The target was a bacterial GYF domain-containing protein, with the sequence: MRFWVFDKRTKKILGPYSVERFKAMPGLLTLDTKVAPEGASRVHDWRKVKDVPVLKGLLDAVGTPENPEVVEPDEPTPPPKR

The starting binder was a nanobody (VHH), numbered sequentially along its chain: QVQLQESGGGLVQAGGSLRLSCAASGISMDYAMDAWYRQTPGKQRERIAIIGDGGHGHYVDSVKGRFTISRDDAKNTMYLQMNSLIPEDTAVYYCNLMTLSDDDGSEFWGRGTQVTVSS

Predicted complex (target, then binder):
């Protein structure tokens, strides 16, 4: 199952990406990010991630630092980007 | 406002090639989901090609390897290169753009261009 994603920053539509590929890009989604299934072709097929259980579950499992004790001094920092 | 103009359709012999163009005004294609559809007699309109991440085309199986979707951002024009045409490709071809914003979005369609592939 793959999804298109709307990137608010660039105002571009990206994808389609698989759920596994979204796991590899943890900064791409927020709860308010608009997505649509790969086969979708109409504006009303787009939903926020918070309303798409499989993608919301990714944010709950991946994007939450379980340990906010410090502002992440120990974790490998993703490359700051370009 | 937004206008889409398709061109490049026509009559071609089987095995031949055509290139369809869709020129847009009033909207930048770079900020839209850009697709080609076709409608054959007696069937519903189907999406056959769409531009995805990095400008890469995604296709239905019936046209994979024969058709190529592309976009020229400087000309704000989308193309469909159709090679190795067969009579089953006879249809009206439509370009389609869809845009999104935080709250809403819009869909835009061309008028269609007839492609006829003869034996």
């Amino acid at each position: 199952m793959r999804f298109w994603v709307f990137d608010k920053r660039t105002k571009k539509i990206l994808g389609p990406y698989s759920v596994e590929r979204f796991k590899a890009m943890p900064g791409l989604l927020t709860l308010d990010t608009k997505v649509a299934p790969e086969g979708a072709s109409r504006v009303h097929d787009w939903r926020k991630v918070k309303d798409v259980p499989v993608l919301k579950g990714l944010l709950d499992a991946v994007g939450t630092p379980e340990n906010p004790e410090v502002v992440e001094p120990d974790e490998p920092t993703p490359p700051p980007k370009r | 406002q937004v206008q889409l103009q398709e061109s490049g359709g026509g009559l071609v012999q089987a095995g031949g090639s055509l290139r369809l163009s869709c020129a847009a005004s009033g909207i930048s294609m770079d900020y839209a989901m850009d697709a080609w559809y076709r409608q054959t007699p007696g069937k519903q309109r189907e999406r056959i090609a769409i531009i995805g991440d990095g400008g890469h085309g995604h296709y239905v199986d019936s046209v994979k390897g024969r058709f190529t979707i592309s976009r020229d951002d400087a000309k704000n024009t989308m193309y469909l290169q159709m090679n190795s045409l067969i009579p089953e490709d006879t249809a009206v071809y439509y370009c389609n753009l869809m845009t999104l914003s935080d709250d809403d979005g819009s869909e835009f369609w061309g008028r269609g261009t007839q492609v006829t592939v003869s034996s």

All structures were predicted, and every effect on binding was computed from them rather than measured.

## Variant 1: positions 53 and 103

Introducing asparagine in place of Asp53 (CDR2) and threonine in place of Asp103 (CDR3) gave no shift in predicted binding. Asp53 had lain against the target's Gly15 and Tyr17, hydrogen bonding to both, whereas asparagine rested on the target's Lys12. Position 103 only grazed the target's Lys34 in either form. The starting design remained the incumbent, the best design so far.

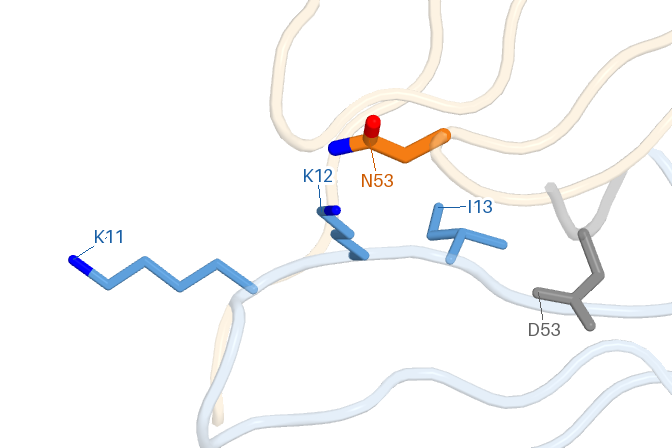
Asparagine in place of Asp53 near the target's Lys11, Lys12 and Ile13, with the old side chain gray, the new one orange and target residues blue. Throughout, dashed lines are the polar contacts of just the one model drawn; only those that persist from model to model count as bonds in the text.

## Variant 2: positions 31, 53 and 106

Next to the incumbent, the variant with tryptophan in place of Tyr31 (CDR1), glutamate in place of Asp53 and asparagine in place of Ser106 (CDR3) was predicted to bind about equally well. Tyrosine had packed against the target's Lys11 and Lys12, but the larger ring only brushed Lys11. Glu53 lay on the target's Leu14, and position 106 stayed peripheral. Nothing was retained.

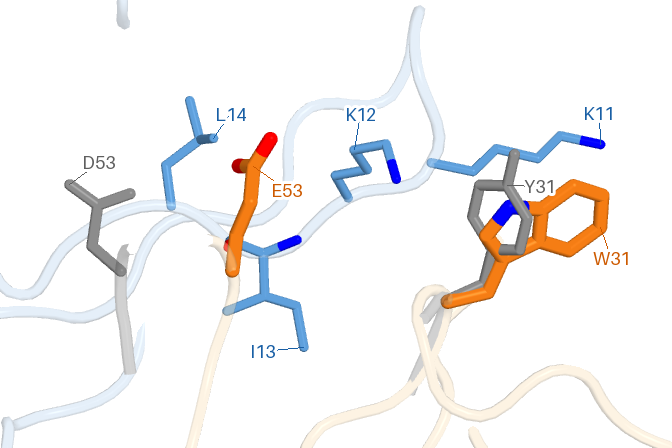
Tryptophan in place of Tyr31 and glutamate in place of Asp53, with the target's Lys11 to Leu14.

## Variant 3: positions 53, 101 and 106

Leucine in place of Asp53, tyrosine in place of Ser101 (CDR3) and phenylalanine in place of Ser106 destabilized the modelled complex and were discarded. The variant could not be placed reliably, so the fate of Ser101's backbone hydrogen bond to the target's Lys34 was unknown. Each mutation made a polar site bulkier and more hydrophobic, but none could be blamed individually.

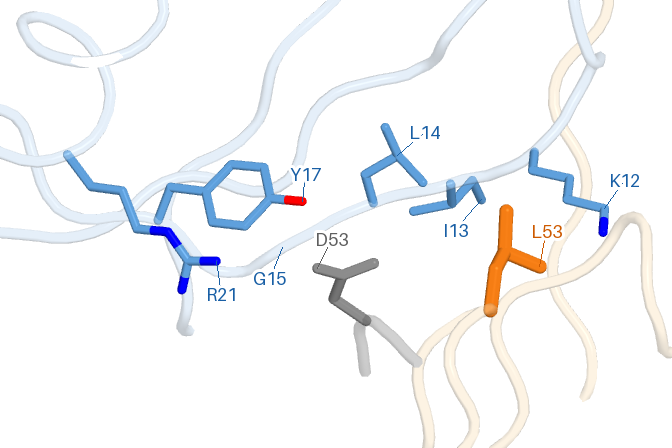
Leucine in place of Asp53, laid onto the incumbent's pose near the target's Leu14, Gly15 and Tyr17.

## Variant 4: positions 98 and 106

With phenylalanine in place of Met98 (CDR3) and glycine in place of Ser106, binding was expected to be weaker than the incumbent's, and the pair was dropped. The binding geometry became uncertain. Flexible methionine had fitted against the target's Arg42, Val43 and Trp46, where a rigid ring may have been awkward, although glycine could also have loosened the loop.

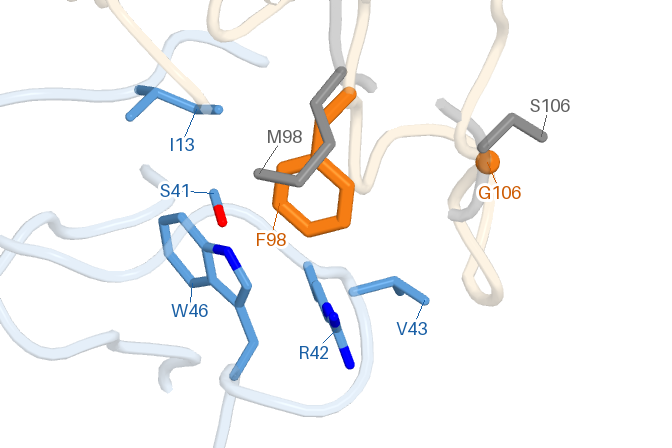
Phenylalanine in place of Met98 and glycine in place of Ser106, with the target's Arg42, Val43 and Trp46.

## Variant 5: position 53

When glutamate alone was put in place of Asp53, predicted binding held steady. The longer acid exchanged contacts with the target's Gly15 and Tyr17 for packing on Leu14, while the binder's His58 gained contact with the target's Trp4. Aspartate's particular hydrogen bonds thus appeared replaceable, though the incumbent stood.

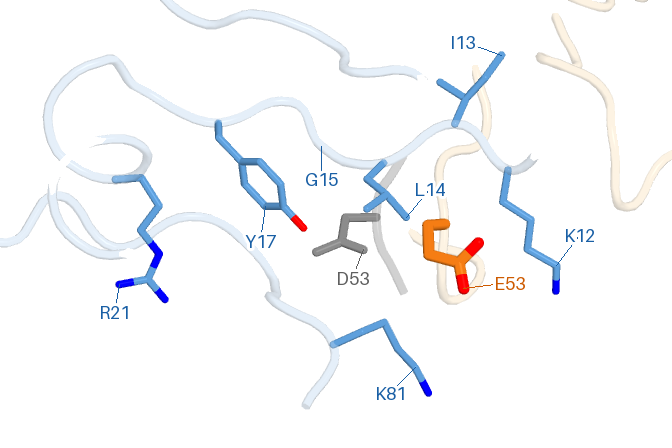
Glutamate in place of Asp53, with the target's Leu14, Gly15 and Tyr17.

## Variant 6: position 30

Introducing alanine in place of Asp30 (CDR1) produced no appreciable change in computed binding. It removed a salt bridge to the target's Lys12, which suggested that this ion pair contributed little, as is common where water competes for the charges. Asp30 stayed.

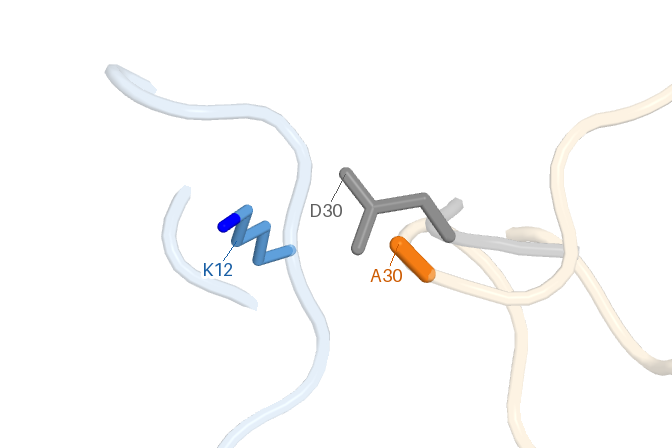
Alanine in place of Asp30, beside the target's Lys12.

## Variant 7: position 53

Compared with the incumbent, the variant with isoleucine in place of Asp53 was predicted to bind worse and was rejected. No dependable pose emerged. Since glutamate had been tolerated, a branched hydrocarbon incapable of side-chain hydrogen bonding probably suited this site poorly.

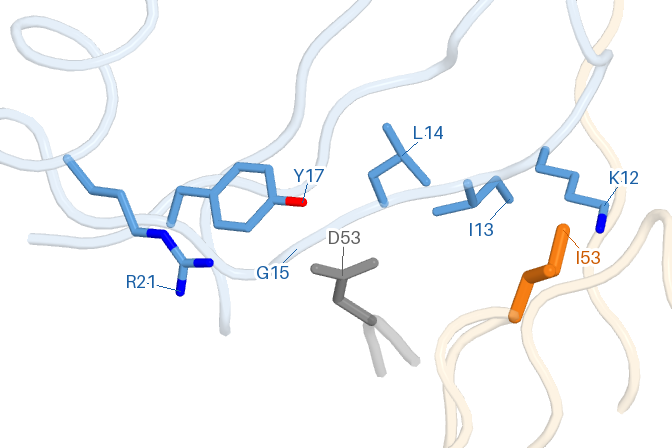
Isoleucine in place of Asp53, laid onto the incumbent's pose near the target's Leu14, Gly15 and Tyr17.

## Variant 8: positions 53 and 105

Proline in place of both Asp53 and Gly105 (CDR3) destabilized the predicted complex, and neither mutation was kept. The binder's placement was again unresolved. Proline restricts the backbone and lacks an amide hydrogen, which could have disturbed either position 53's backbone pairing with the target's Gly15 or the loop at 105, near the target's Val43.

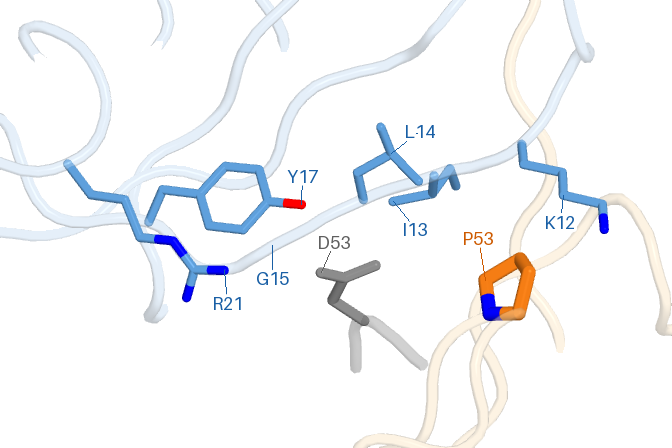
Proline in place of Asp53, laid onto the incumbent's pose near the target's Leu14, Gly15 and Tyr17.

## Variant 9: position 103

With serine in place of Asp103, expected binding was on par with that of the incumbent, which stayed. Both residues merely skirted the target's Lys34, so the negative charge apparently mattered little.

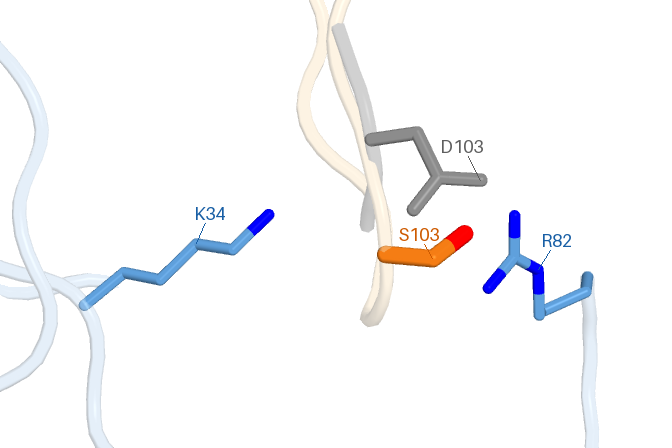
Serine in place of Asp103, with the target's Lys34 and Arg82.

## Variant 10: position 106

When leucine was put in place of Ser106, modelled binding stayed level, and the mutation was not adopted. Like serine, leucine scarcely reached the target's Val43, so its hydrophobic surface seemed to find little to bury. Contacts gained and lost elsewhere had no evident net effect.

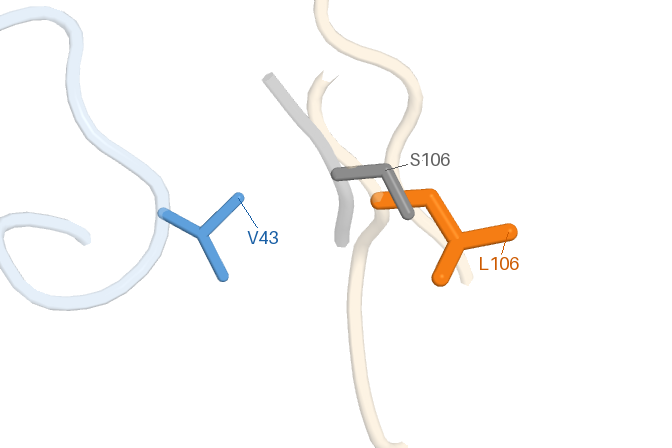
Leucine in place of Ser106, beside the target's Val43.

## Variant 11: position 58

Introducing phenylalanine in place of His58 (CDR2) improved predicted binding, and this variant became the incumbent. The new ring kept histidine's contact with the target's Pro16 and also reached Arg2. A less polar aromatic face plausibly packed better against the proline ring and arginine side chain. Elsewhere, the binder's Asp102 switched its salt bridge from the target's Lys8 to Lys11.

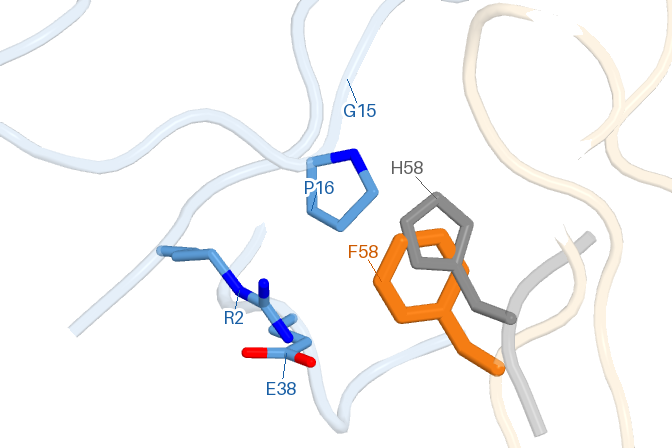
Phenylalanine in place of His58, with the target's Arg2 and Pro16.

## Variant 12: positions 52, 53 and 58

Next to the incumbent, the variant with asparagine in place of Gly52 (CDR2), histidine in place of Asp53 and histidine in place of Phe58 was predicted to bind worse and was set aside. Asn52 and His53 both hydrogen bonded to the backbone of the target's Ile13. However, position 53 left the target's Gly15 and Tyr17, position 58 traded Arg2 for Trp4, and the binder's Tyr31 lost the target's Lys12. Reversing the beneficial phenylalanine mutation probably explained some of the decline.

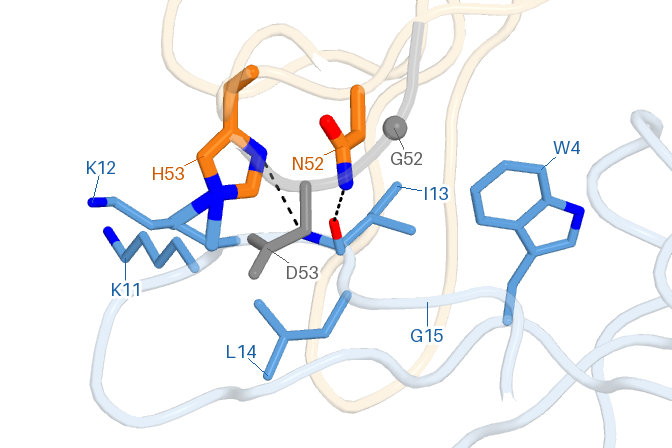
Asparagine in place of Gly52 and histidine in place of Asp53, with the target's Trp4, Lys12 and Ile13.

## Variant 13: positions 53, 106 and 107

Leucine in place of Asp53, aspartate in place of Ser106 and serine in place of Glu107 (CDR3) severely destabilized the computed complex and were discarded. No credible arrangement was obtained. Glu107 had formed a salt bridge with the target's Arg42 and a hydrogen bond to the backbone of Val43. Its removal could not be singled out, especially as every aliphatic residue at 53 had accompanied a decline.

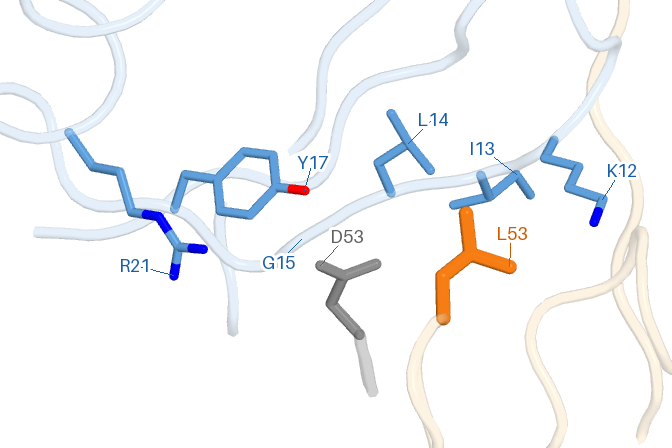
Leucine in place of Asp53, laid onto the incumbent's pose near the target's Lys12, Gly15 and Tyr17.

## Variant 14: positions 33 and 52

With leucine in place of Met33 (CDR1) and asparagine in place of Gly52, binding was expected to be stronger than the incumbent's, and both were carried forward. Leucine kept methionine's packing on the target's Trp4 and Ile13 but lost Trp46. Where glycine had made only glancing contact, asparagine packed on the target's Trp4 and hydrogen bonded to the backbone of Gly15. The binder's Asp53 gave up that glycine for the target's Leu14 and a salt bridge with Lys12. Fuller engagement of CDR2 may have helped, though the two mutations were not separated.

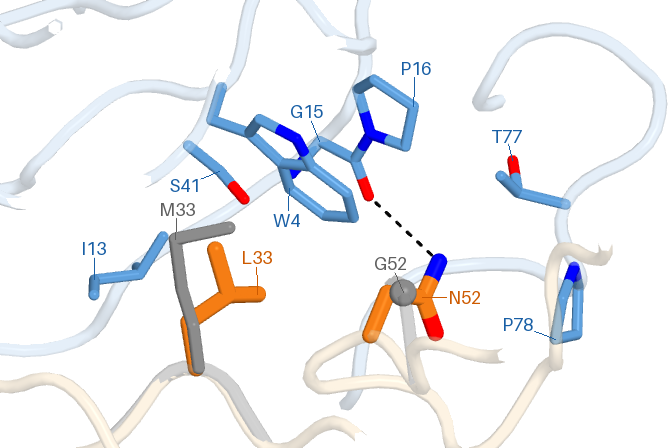
Leucine in place of Met33 and asparagine in place of Gly52, with the target's Trp4, Ile13 and Gly15.

## Variant 15: positions 100 and 107

When valine was put in place of both Leu100 (CDR3) and Glu107, predicted binding rose, giving a new incumbent. Val100 still packed on the target's Phe6 and Trp46 but no longer on Ile13. Val107 lost the salt bridge to the target's Arg42 and the hydrogen bond to Val43, showing that both were dispensable here. The binder's Met98 and framework Arg47 adjusted their contacts around the target's Ser41, but the contacts did not clearly explain the gain.

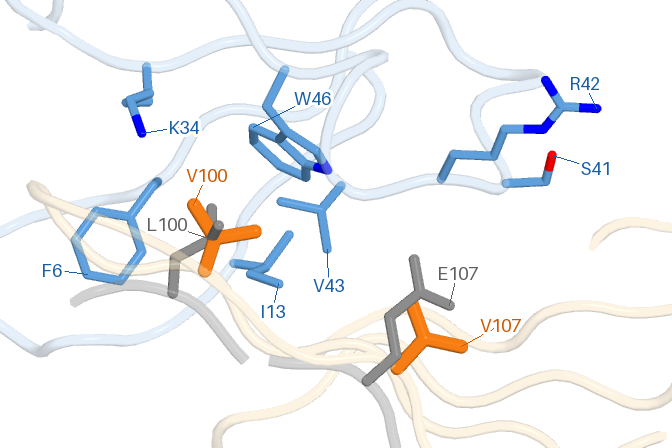
Valine in place of Leu100 and Glu107, with the target's Phe6, Arg42, Val43 and Trp46.

## Variant 16: position 57

Introducing alanine in place of Gly57 (CDR2) brought a large decline in predicted binding, so glycine was kept. Neither residue touched the target consistently, and contacts offered no explanation. Glycine may have allowed a backbone conformation or close internal packing that the loop needed.

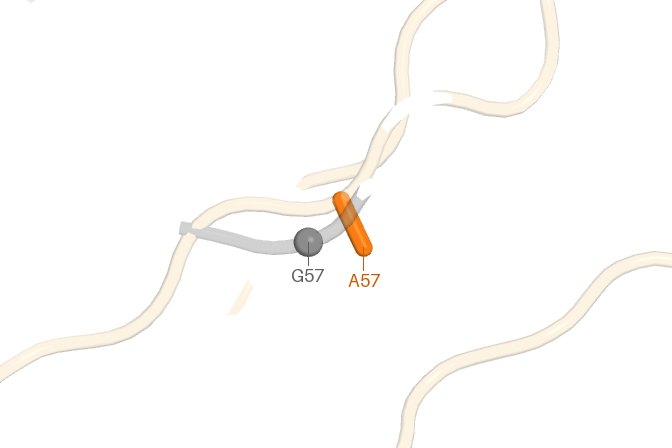
Alanine in place of Gly57, with no target residue close enough to be drawn.

## Variant 17: positions 30, 53 and 54

Compared with the incumbent, the variant with arginine in place of Asp30, serine in place of Asp53 and aspartate in place of Gly54 (CDR2) was predicted to bind better, and all three were kept. The pose shifted, and Asp54, where glycine had made no stable contact, took over the salt bridge to the target's Lys12 from position 53. Ser53 packed on the target's Lys12 and Ile13 and hydrogen bonded to the Ile13 backbone, while the binder's Asn52 left the target's Trp4. Arg30 brought a like charge near the target's Lys12, making the CDR2 rearrangement the likelier, though unproven, source of improvement.

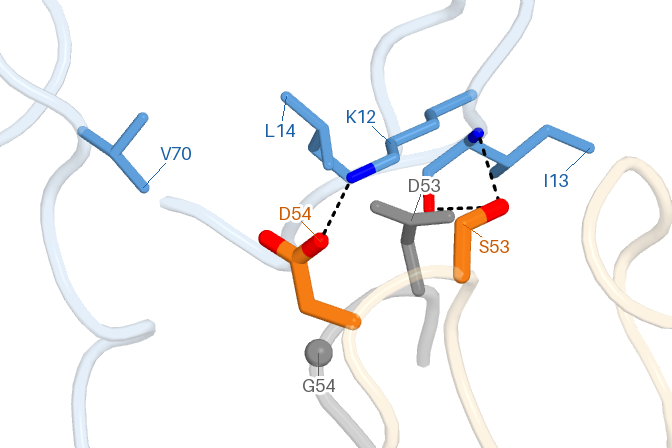
Serine in place of Asp53 and aspartate in place of Gly54, with the target's Lys12, Ile13 and Leu14.

## The resulting design

Variant 17 was the best overall, with a confidently modelled interface and far better predicted binding than the starting design. It carried the mutations from variants 11, 14, 15 and 17.

Its sequence was: QVQLQESGGGLVQAGGSLRLSCAASGISMRYALDAWYRQTPGKQRERIAIINSDGHGFYVDSVKGRFTISRDDAKNTMYLQMNSLIPEDTAVYYCNLMTVSDDDGSVFWGRGTQVTVSS

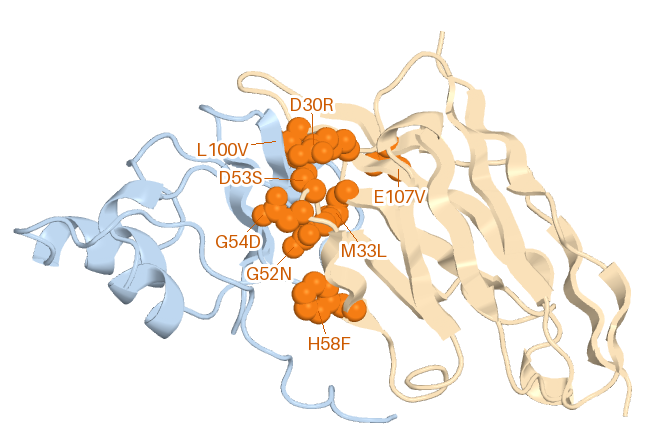
The whole final complex, with the target pale blue, the binder pale orange and side chains differing from the start as orange spheres.

The predictions favored hydrophobic coverage of the target's Trp4, Phe6, Ile13 and Trp46, supplied by the binder's Leu33, Ile50, Met98 and Val100. They also favored a nonpolar aromatic ring at binder position 58, against the target's Pro16, the only improvement traced to a single mutation. Along the target's Lys12 to Gly15, they favored small polar residues at 52 and 53 that bonded to the backbone, with an acid at 54 for the lysine. The binder's Tyr31 against the target's Lys11 and Lys12, Arg47 bonding to the backbone of Glu38 and Ala40, Ser101 at Lys34 and Asp102 at Lys8 completed the interface, though none was tested alone.

The predictions argued against replacing the binder's Gly57 with even alanine, and against isoleucine at 53. Leucine or proline at 53 and phenylalanine at 98 were also suspect, but appeared only in combinations. Positions 103 and 106 offered little, and acids at 30 and 107 were not needed for favorable predicted binding.